Side-chain requirements of a nanobody modelled against a Lysobacter DUF3297 protein

The starting design is a 114-residue nanobody (VHH) that sits against strands and adjoining loops of its target, a DUF3297 family protein from an unclassified Lysobacter.

Target sequence: MTDAMPDRLSNDPRSKFYDEALLDRGIGVRFNGEDRTNIEEYCVSEGWVRVQVGRALDRRGQPMTMKIKGVVEPYLRAPEAE

Starting design: QVQLVETGGGLVQPGGSLRLSCTASGFTKSFLFATWYRQAPGKQRELVAVILLLGDGTNYTDSVRGRFTISRDNTKNMVYLQMNSLKPEDTAVYYCNVDNSDSWGQGTQVTVSS

Computed backbone of the complex, before any changes:
């Protein structure tokens, strides 16, 4: 269930979809039924994830990314016991 | 554990062409993208090209754009790198990878020399 997760979330601090507090809580993204750990941004309603590809940087010094269409299911990870 | 095997390297003259192949085996899940990297002696491994394994999409580092073409054959789990108009600075060991994995093959040597 994704009721607590926003439709779109980015880990890029320059994005308007960046939410540091939510990212610090620990999130997971299931894409096409598989958990993925290399997701930079997702959008559930549009059905895509953005992944960083290698360590390549574009002309502005930004990492190279690519968008991939599919079924996106973000979730909050269980908190660690204290 | 994914196993990656690169083939197709060799010695060519400047302006020549080579086609590299990458075979992936031992995987148990779908991969999102495949990449080619290269590493020249004394240098860090650098990205050359990427292709989406789901949907359509490719990208290239600027130094190879227009000369190299990445492609795939879904029926054989093969990824290719067609290298045209080769230059001495393309000399390197070429590696393929999937989904930014930590698994690496032995690579294939490409040497461009007159």

Residues are numbered sequentially along each chain, not by an antibody scheme, and belong to the binder unless labelled as the target's. All structures and effects on binding are computed predictions, not measurements.

The centre of the interface is hydrophobic. In CDR1, L32 lies against target F31, R36 and I68, and F33 against target V51 and V53. In CDR2, V50, L52 and N59 together cover target V53, M64, M66 and I68, while framework L47 meets target V53, A56 and M64. Polar contacts complete the site: S30 makes a backbone hydrogen bond with target R36, D99 forms a salt bridge with the same arginine, D62 pairs with target R59, and N100 hydrogen-bonds to the backbone of target Q52 and G54. Each mutant is made from, and compared with, the best design so far, called the working design.

1. With D99K, in CDR3, predicted binding goes down. Reversing the charge removes the salt bridge to target R36, and the nanobody adopts a different pose, in which the lysine contacts target D12 and pairs with target E40. The acid probably helps hold the original orientation, and it is retained.

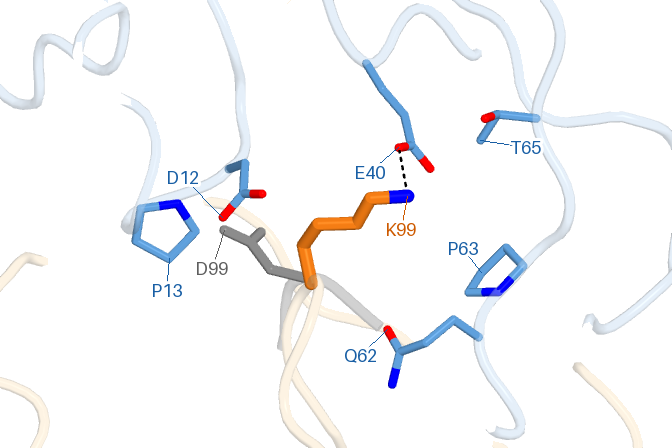
D99K near target D12, E40 and Q62, with the old binder laid onto the new pose, the old side chain gray, the new one orange and target residues blue. Dashes in these pictures mark polar contacts in a single prediction; the text goes by what most predictions agree on, which may be fewer bonds.

2. Here S30G/F33M/L52F is examined, and modelled binding is greatly diminished. The original residues supply a backbone hydrogen bond to target R36 and packing against target V51, V53, M66 and I68. The mutant cannot be placed reliably, so the loss cannot be traced to any one mutation, and none is kept.

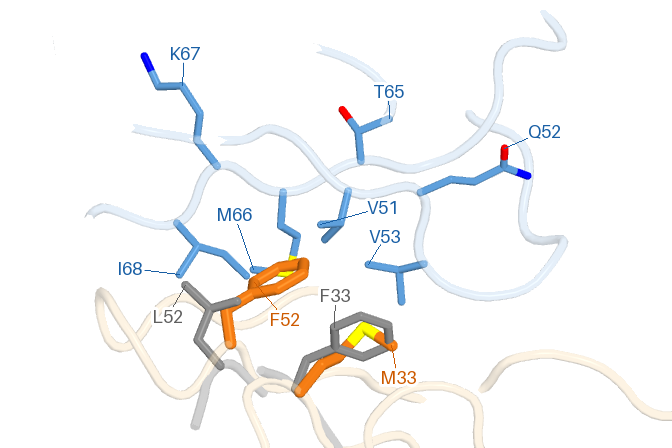
L52F and F33M laid onto the earlier design's pose, with target V51, V53, M66 and I68.

3. The K29Q/N59L/D102Y mutant is predicted to bind more avidly than the working design. Glutamine removes a positive charge from beside target R36 and only grazes target E34. L59 extends the packing from target M64 to M66, as suits a nonpolar side chain among methionines. In CDR3, Y102 rests on target R55 where aspartate had no steady partner, and N100 and S101 gain backbone hydrogen bonds to that arginine, although L47 leaves target M64. The contributions cannot be separated here, and all three mutations are carried forward.

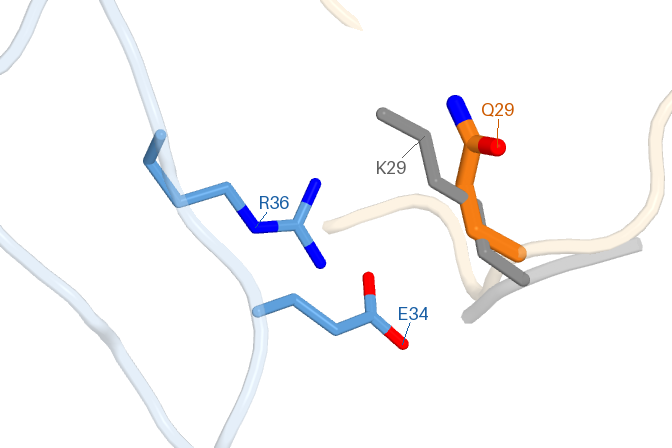
K29Q beside target E34 and R36.

4. Under F33P, the interface is expected to become much weaker. No dependable pose remains. Proline removes the ring that covers target V51 and V53 and also constrains the backbone, either of which could be responsible. F33 stays.

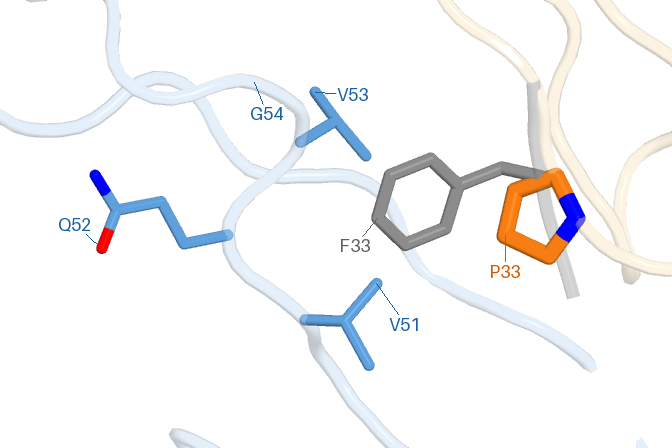
F33P laid onto the earlier design's pose, with target V51, Q52, V53 and G54.

5. With G57V, in CDR2, computed binding falls. Valine, like glycine, only brushes target M66, and L47 regains target M64, so the contacts do not explain the decline. The loop may need the conformational freedom of glycine, which is retained.

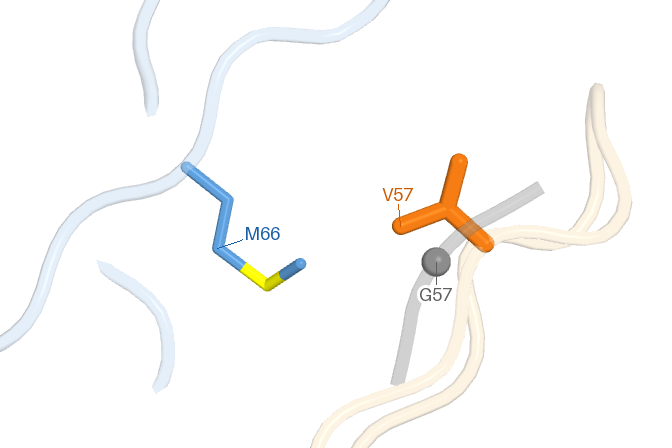
G57V beside target M66.

6. The next mutant is L32I, and predicted binding is diminished. Both isomers touch target F31, R36 and I68. Branching nearer the backbone may fit less comfortably, though the contacts show no difference. Leucine is kept.

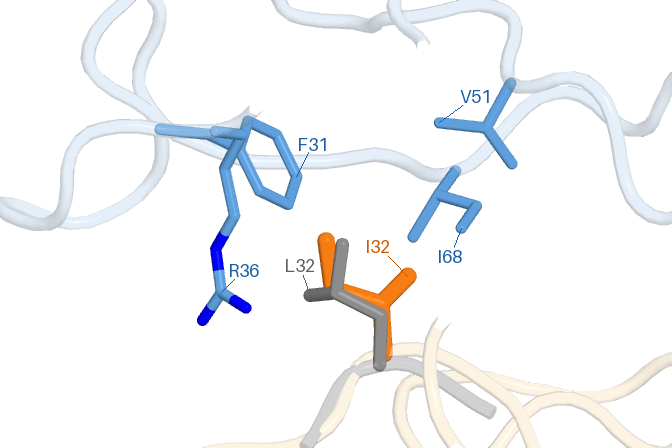
L32I among target F31, R36, V51 and I68.

7. The V50Y mutant is expected to bind less avidly than the working design. Tyrosine still meets target V53 and M66, but other contacts rearrange: F33 trades target V53 for M66, L47 picks up target V53, L54 loses target I68, and L59 loses target M66. The larger ring appears to crowd the hydrophobic centre, and V50 remains.

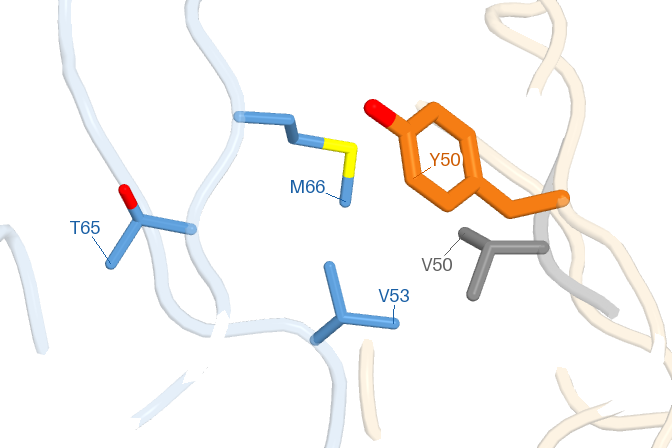
V50Y with target V53, T65 and M66.

8. Under Q29S/G57E/Y102D, the modelled interface becomes weaker. S29 only skims target E34 and R36, and E57 settles against target M66. D102 gives up the packing on target R55, and the backbone hydrogen bond from S101 to that residue also disappears. Any of the three mutations could carry the cost, and all are discarded.

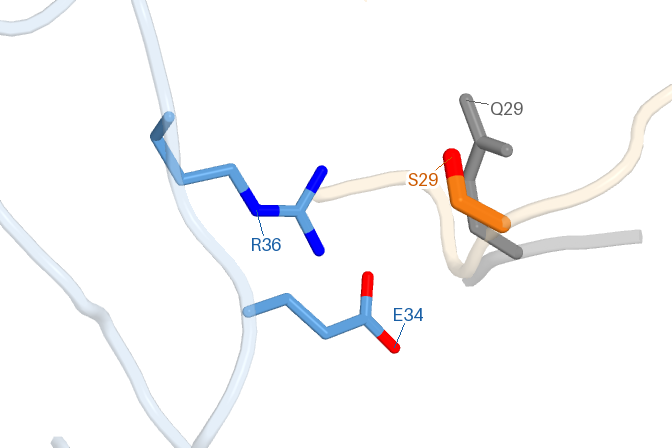
Q29S beside target E34 and R36.

9. With F33L, predicted binding drops. Leucine reaches target V51 but not V53. Elsewhere, L54 leaves target I68 and the D99 salt bridge breaks, while S30 gains hydrogen bonds to target E34 and R36. Hydrophobic character alone seems insufficient here, and phenylalanine is retained.

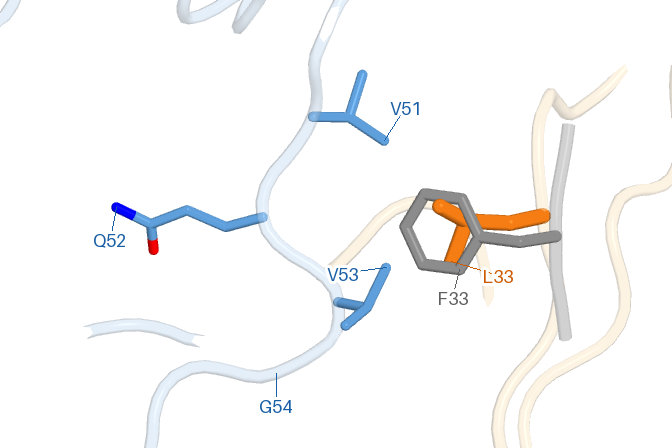
F33L with target V51, Q52, V53 and G54.

10. Here L54W, in CDR2, is examined, and computed binding is essentially unaffected. Tryptophan lies against target N32 instead of target F31 and I68, and S30 gains hydrogen bonds to target E34 and R36. Gains and losses may cancel, and the working design is unchanged.

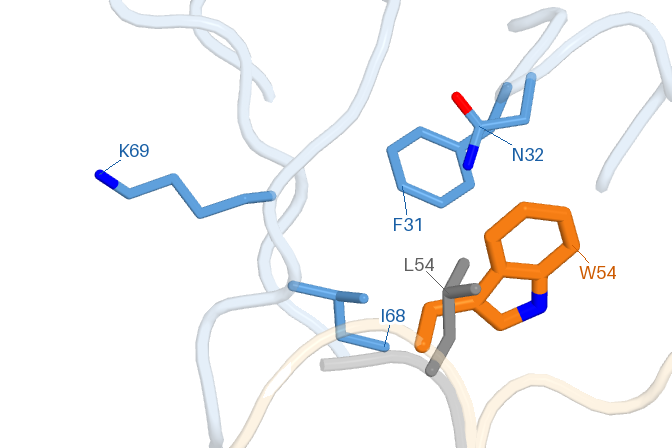
L54W with target F31, N32, I68 and K69.

11. The L54V mutant is predicted to bind more tightly than the working design. Valine keeps target I68 and releases target F31. S30 gains a hydrogen bond to target E34 and L47 returns to target M64, while S101 loses its backbone bond to target R55. A compact side chain that still reaches the isoleucine may let the surrounding interface settle better. L54V is carried forward.

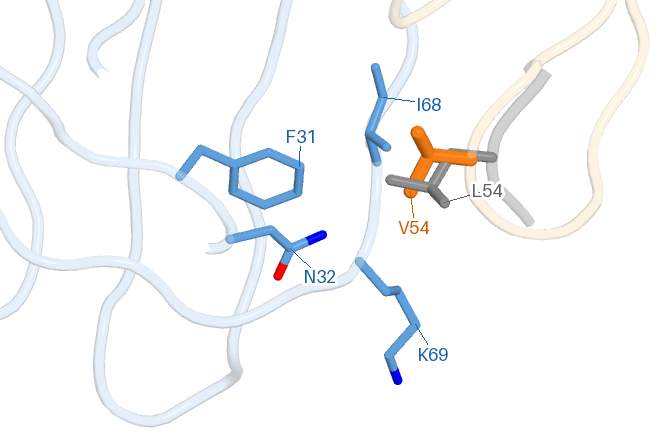
L54V with target F31, N32, I68 and K69.

12. Under F33L/L59G/N100L, the interface is expected to weaken greatly. L33 makes only glancing contact with target V51, Q52 and V53, and G59 abandons target M64 and M66. L100 still touches target G54, but its nonpolar side chain cannot hydrogen-bond to the target backbone. S30 also loses a backbone bond to target E34. The decline exceeds that of F33L alone in the earlier background, suggesting that one or both of the other mutations add to it. None is kept.

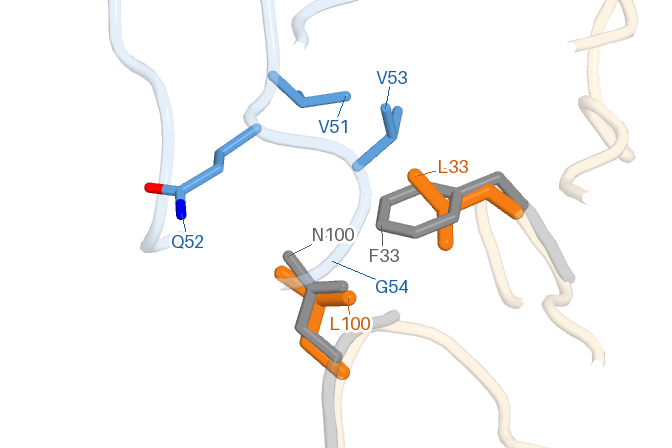
N100L and F33L with target V51, Q52, V53 and G54.

13. With L32F, modelled binding goes down. The ring keeps the partners of leucine and adds target V49 and V51, but two hydrogen bonds of the working design disappear, from Q29 to the backbone of target D35 and from S30 to target E34. The extra bulk plausibly shifts CDR1 against this target loop, so L32 stays.

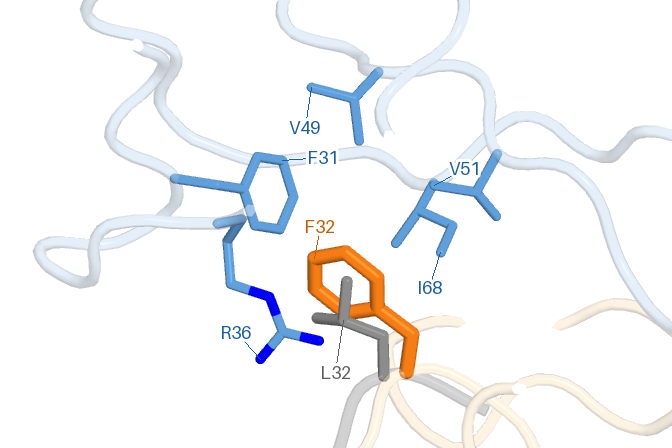
L32F among target F31, R36, V49, V51 and I68.

14. The reversion Y102D is examined alone, and predicted binding is about the same. In this working design the tyrosine only grazes target R55, which may be why an aspartate with no steady contact serves as well, even though Q29 loses its bond to target D35. Y102 remains but appears dispensable in this background.

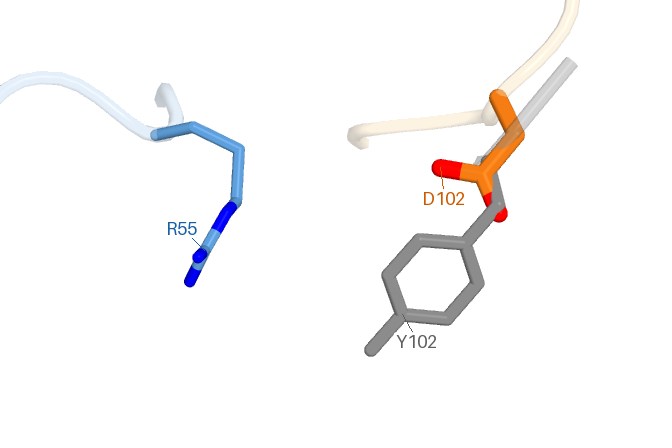
Y102D beside target R55.

15. The F33K mutant is expected to bind far less avidly than the working design. It has no reliable placement on the target. In the existing pose, lysine would bring a charge against target V51 and V53, a probably costly substitute for aromatic packing. The mutation is dropped.

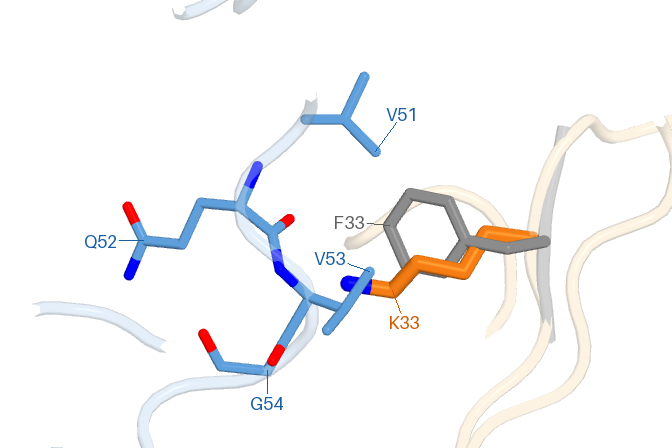
F33K laid onto the earlier design's pose, with target V51, Q52, V53 and G54.

16. Under S30K/F33V/N100H, the computed interface becomes much weaker. K30 keeps the backbone bond to target R36 but loses the bonds to target E34. V33 still touches target V51 and V53, with a smaller side chain, and H100 rests against target Q52 and G54 without the hydrogen bonds of asparagine. Q29 also loses target D35, and L47 loses target M64. Several losses probably accumulate, and the working design stands.

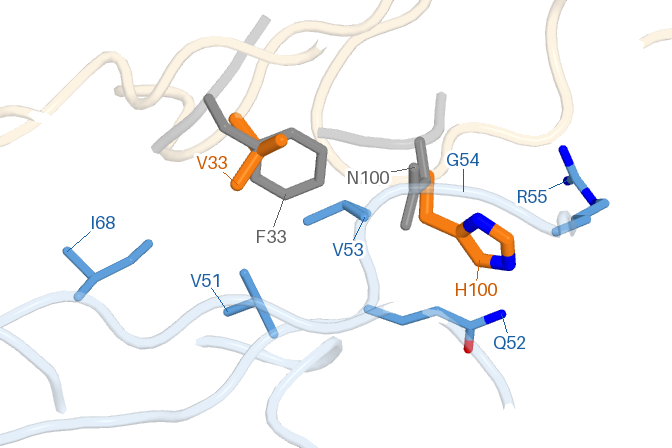
N100H and F33V with target V51, Q52, V53 and G54.

17. With F31L, in the binder's CDR1, predicted binding goes up. Neither side chain makes steady contact with the target, and the only gain is that Q29 now lies against target R36. The effect is presumably indirect, perhaps through the shape of the loop. F31L is carried forward.

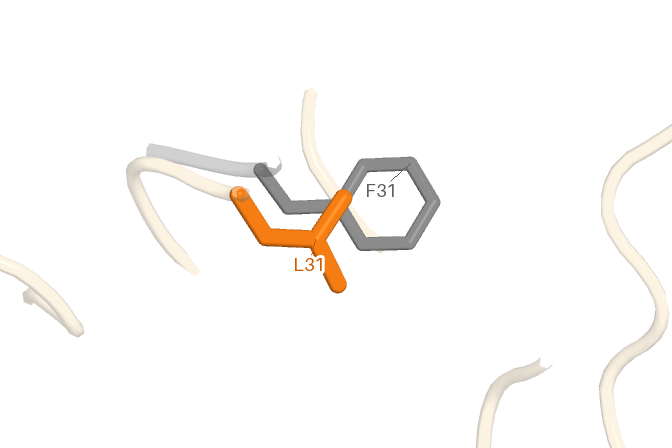
F31L in the binder, with no target residue close enough to be drawn.

18. Here Q29Y/L52W/D99Y is examined, and modelled binding is sharply diminished. Large aromatics replace the glutamine that contacts target D35 and R36, the leucine on target M66 and I68, and the acid paired with target R36. No credible pose results. Crowding and loss of the salt bridge are plausible but inseparable causes, and the mutant is set aside.

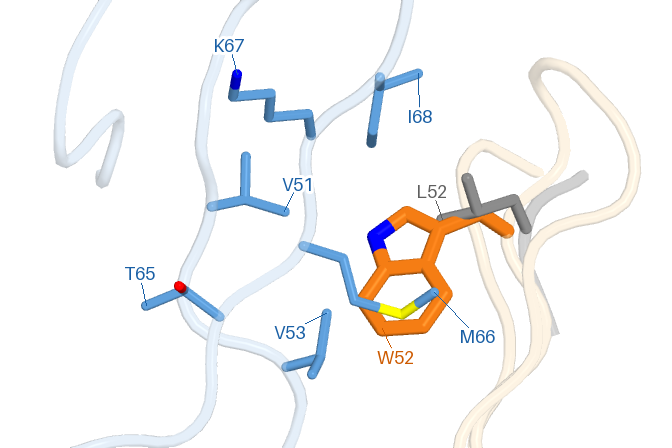
L52W laid onto the earlier design's pose, with target V51, V53, M66 and I68.

The best design overall is mutant 17, which carries K29Q/F31L/L54V/N59L/D102Y. It is predicted to bind far better than the starting design, with a confidently modelled interface.

Final design: QVQLVETGGGLVQPGGSLRLSCTASGFTQSLLFATWYRQAPGKQRELVAVILLVGDGTLYTDSVRGRFTISRDNTKNMVYLQMNSLKPEDTAVYYCNVDNSYSWGQGTQVTVSS

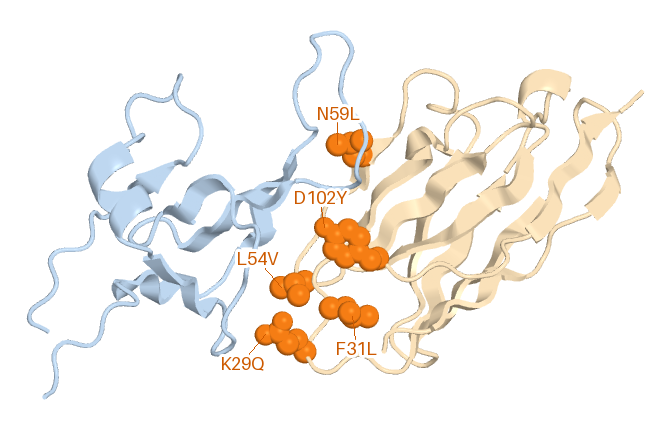
The whole final complex, with the target pale blue, the binder pale orange and the side chains that differ from the start as orange spheres.

Against this target, the predictions favor a closely fitted hydrophobic centre. Phenylalanine at binder position 33, spanning target V51 and V53, outperforms every replacement tried. Leucine is preferred at 32, against target F31, R36 and I68, and valine at both 50, on target V53 and M66, and 54, on target I68. L47, L52 and L59 complete the cover of target M64, M66 and I68, although none is tested alone. Glycine at 57 and leucine at 31 are favored despite little or no direct contact.

Around this centre, the predictions favor polar partners for the target's loops. These are an acid at 99 for target R36, neutral Q29 and S30 along target E34 to R36, and N100 for the backbone of target Q52 and G54, with only the acid isolated by a single mutation. The framework adds the salt bridge from D62 to target R59 and a hydrogen bond from Y37 to the backbone of target R55. The changes to avoid are proline or lysine at 33, positive charge facing target R36, and aromatic bulk at 32 or 50, where new contacts come at the expense of existing ones.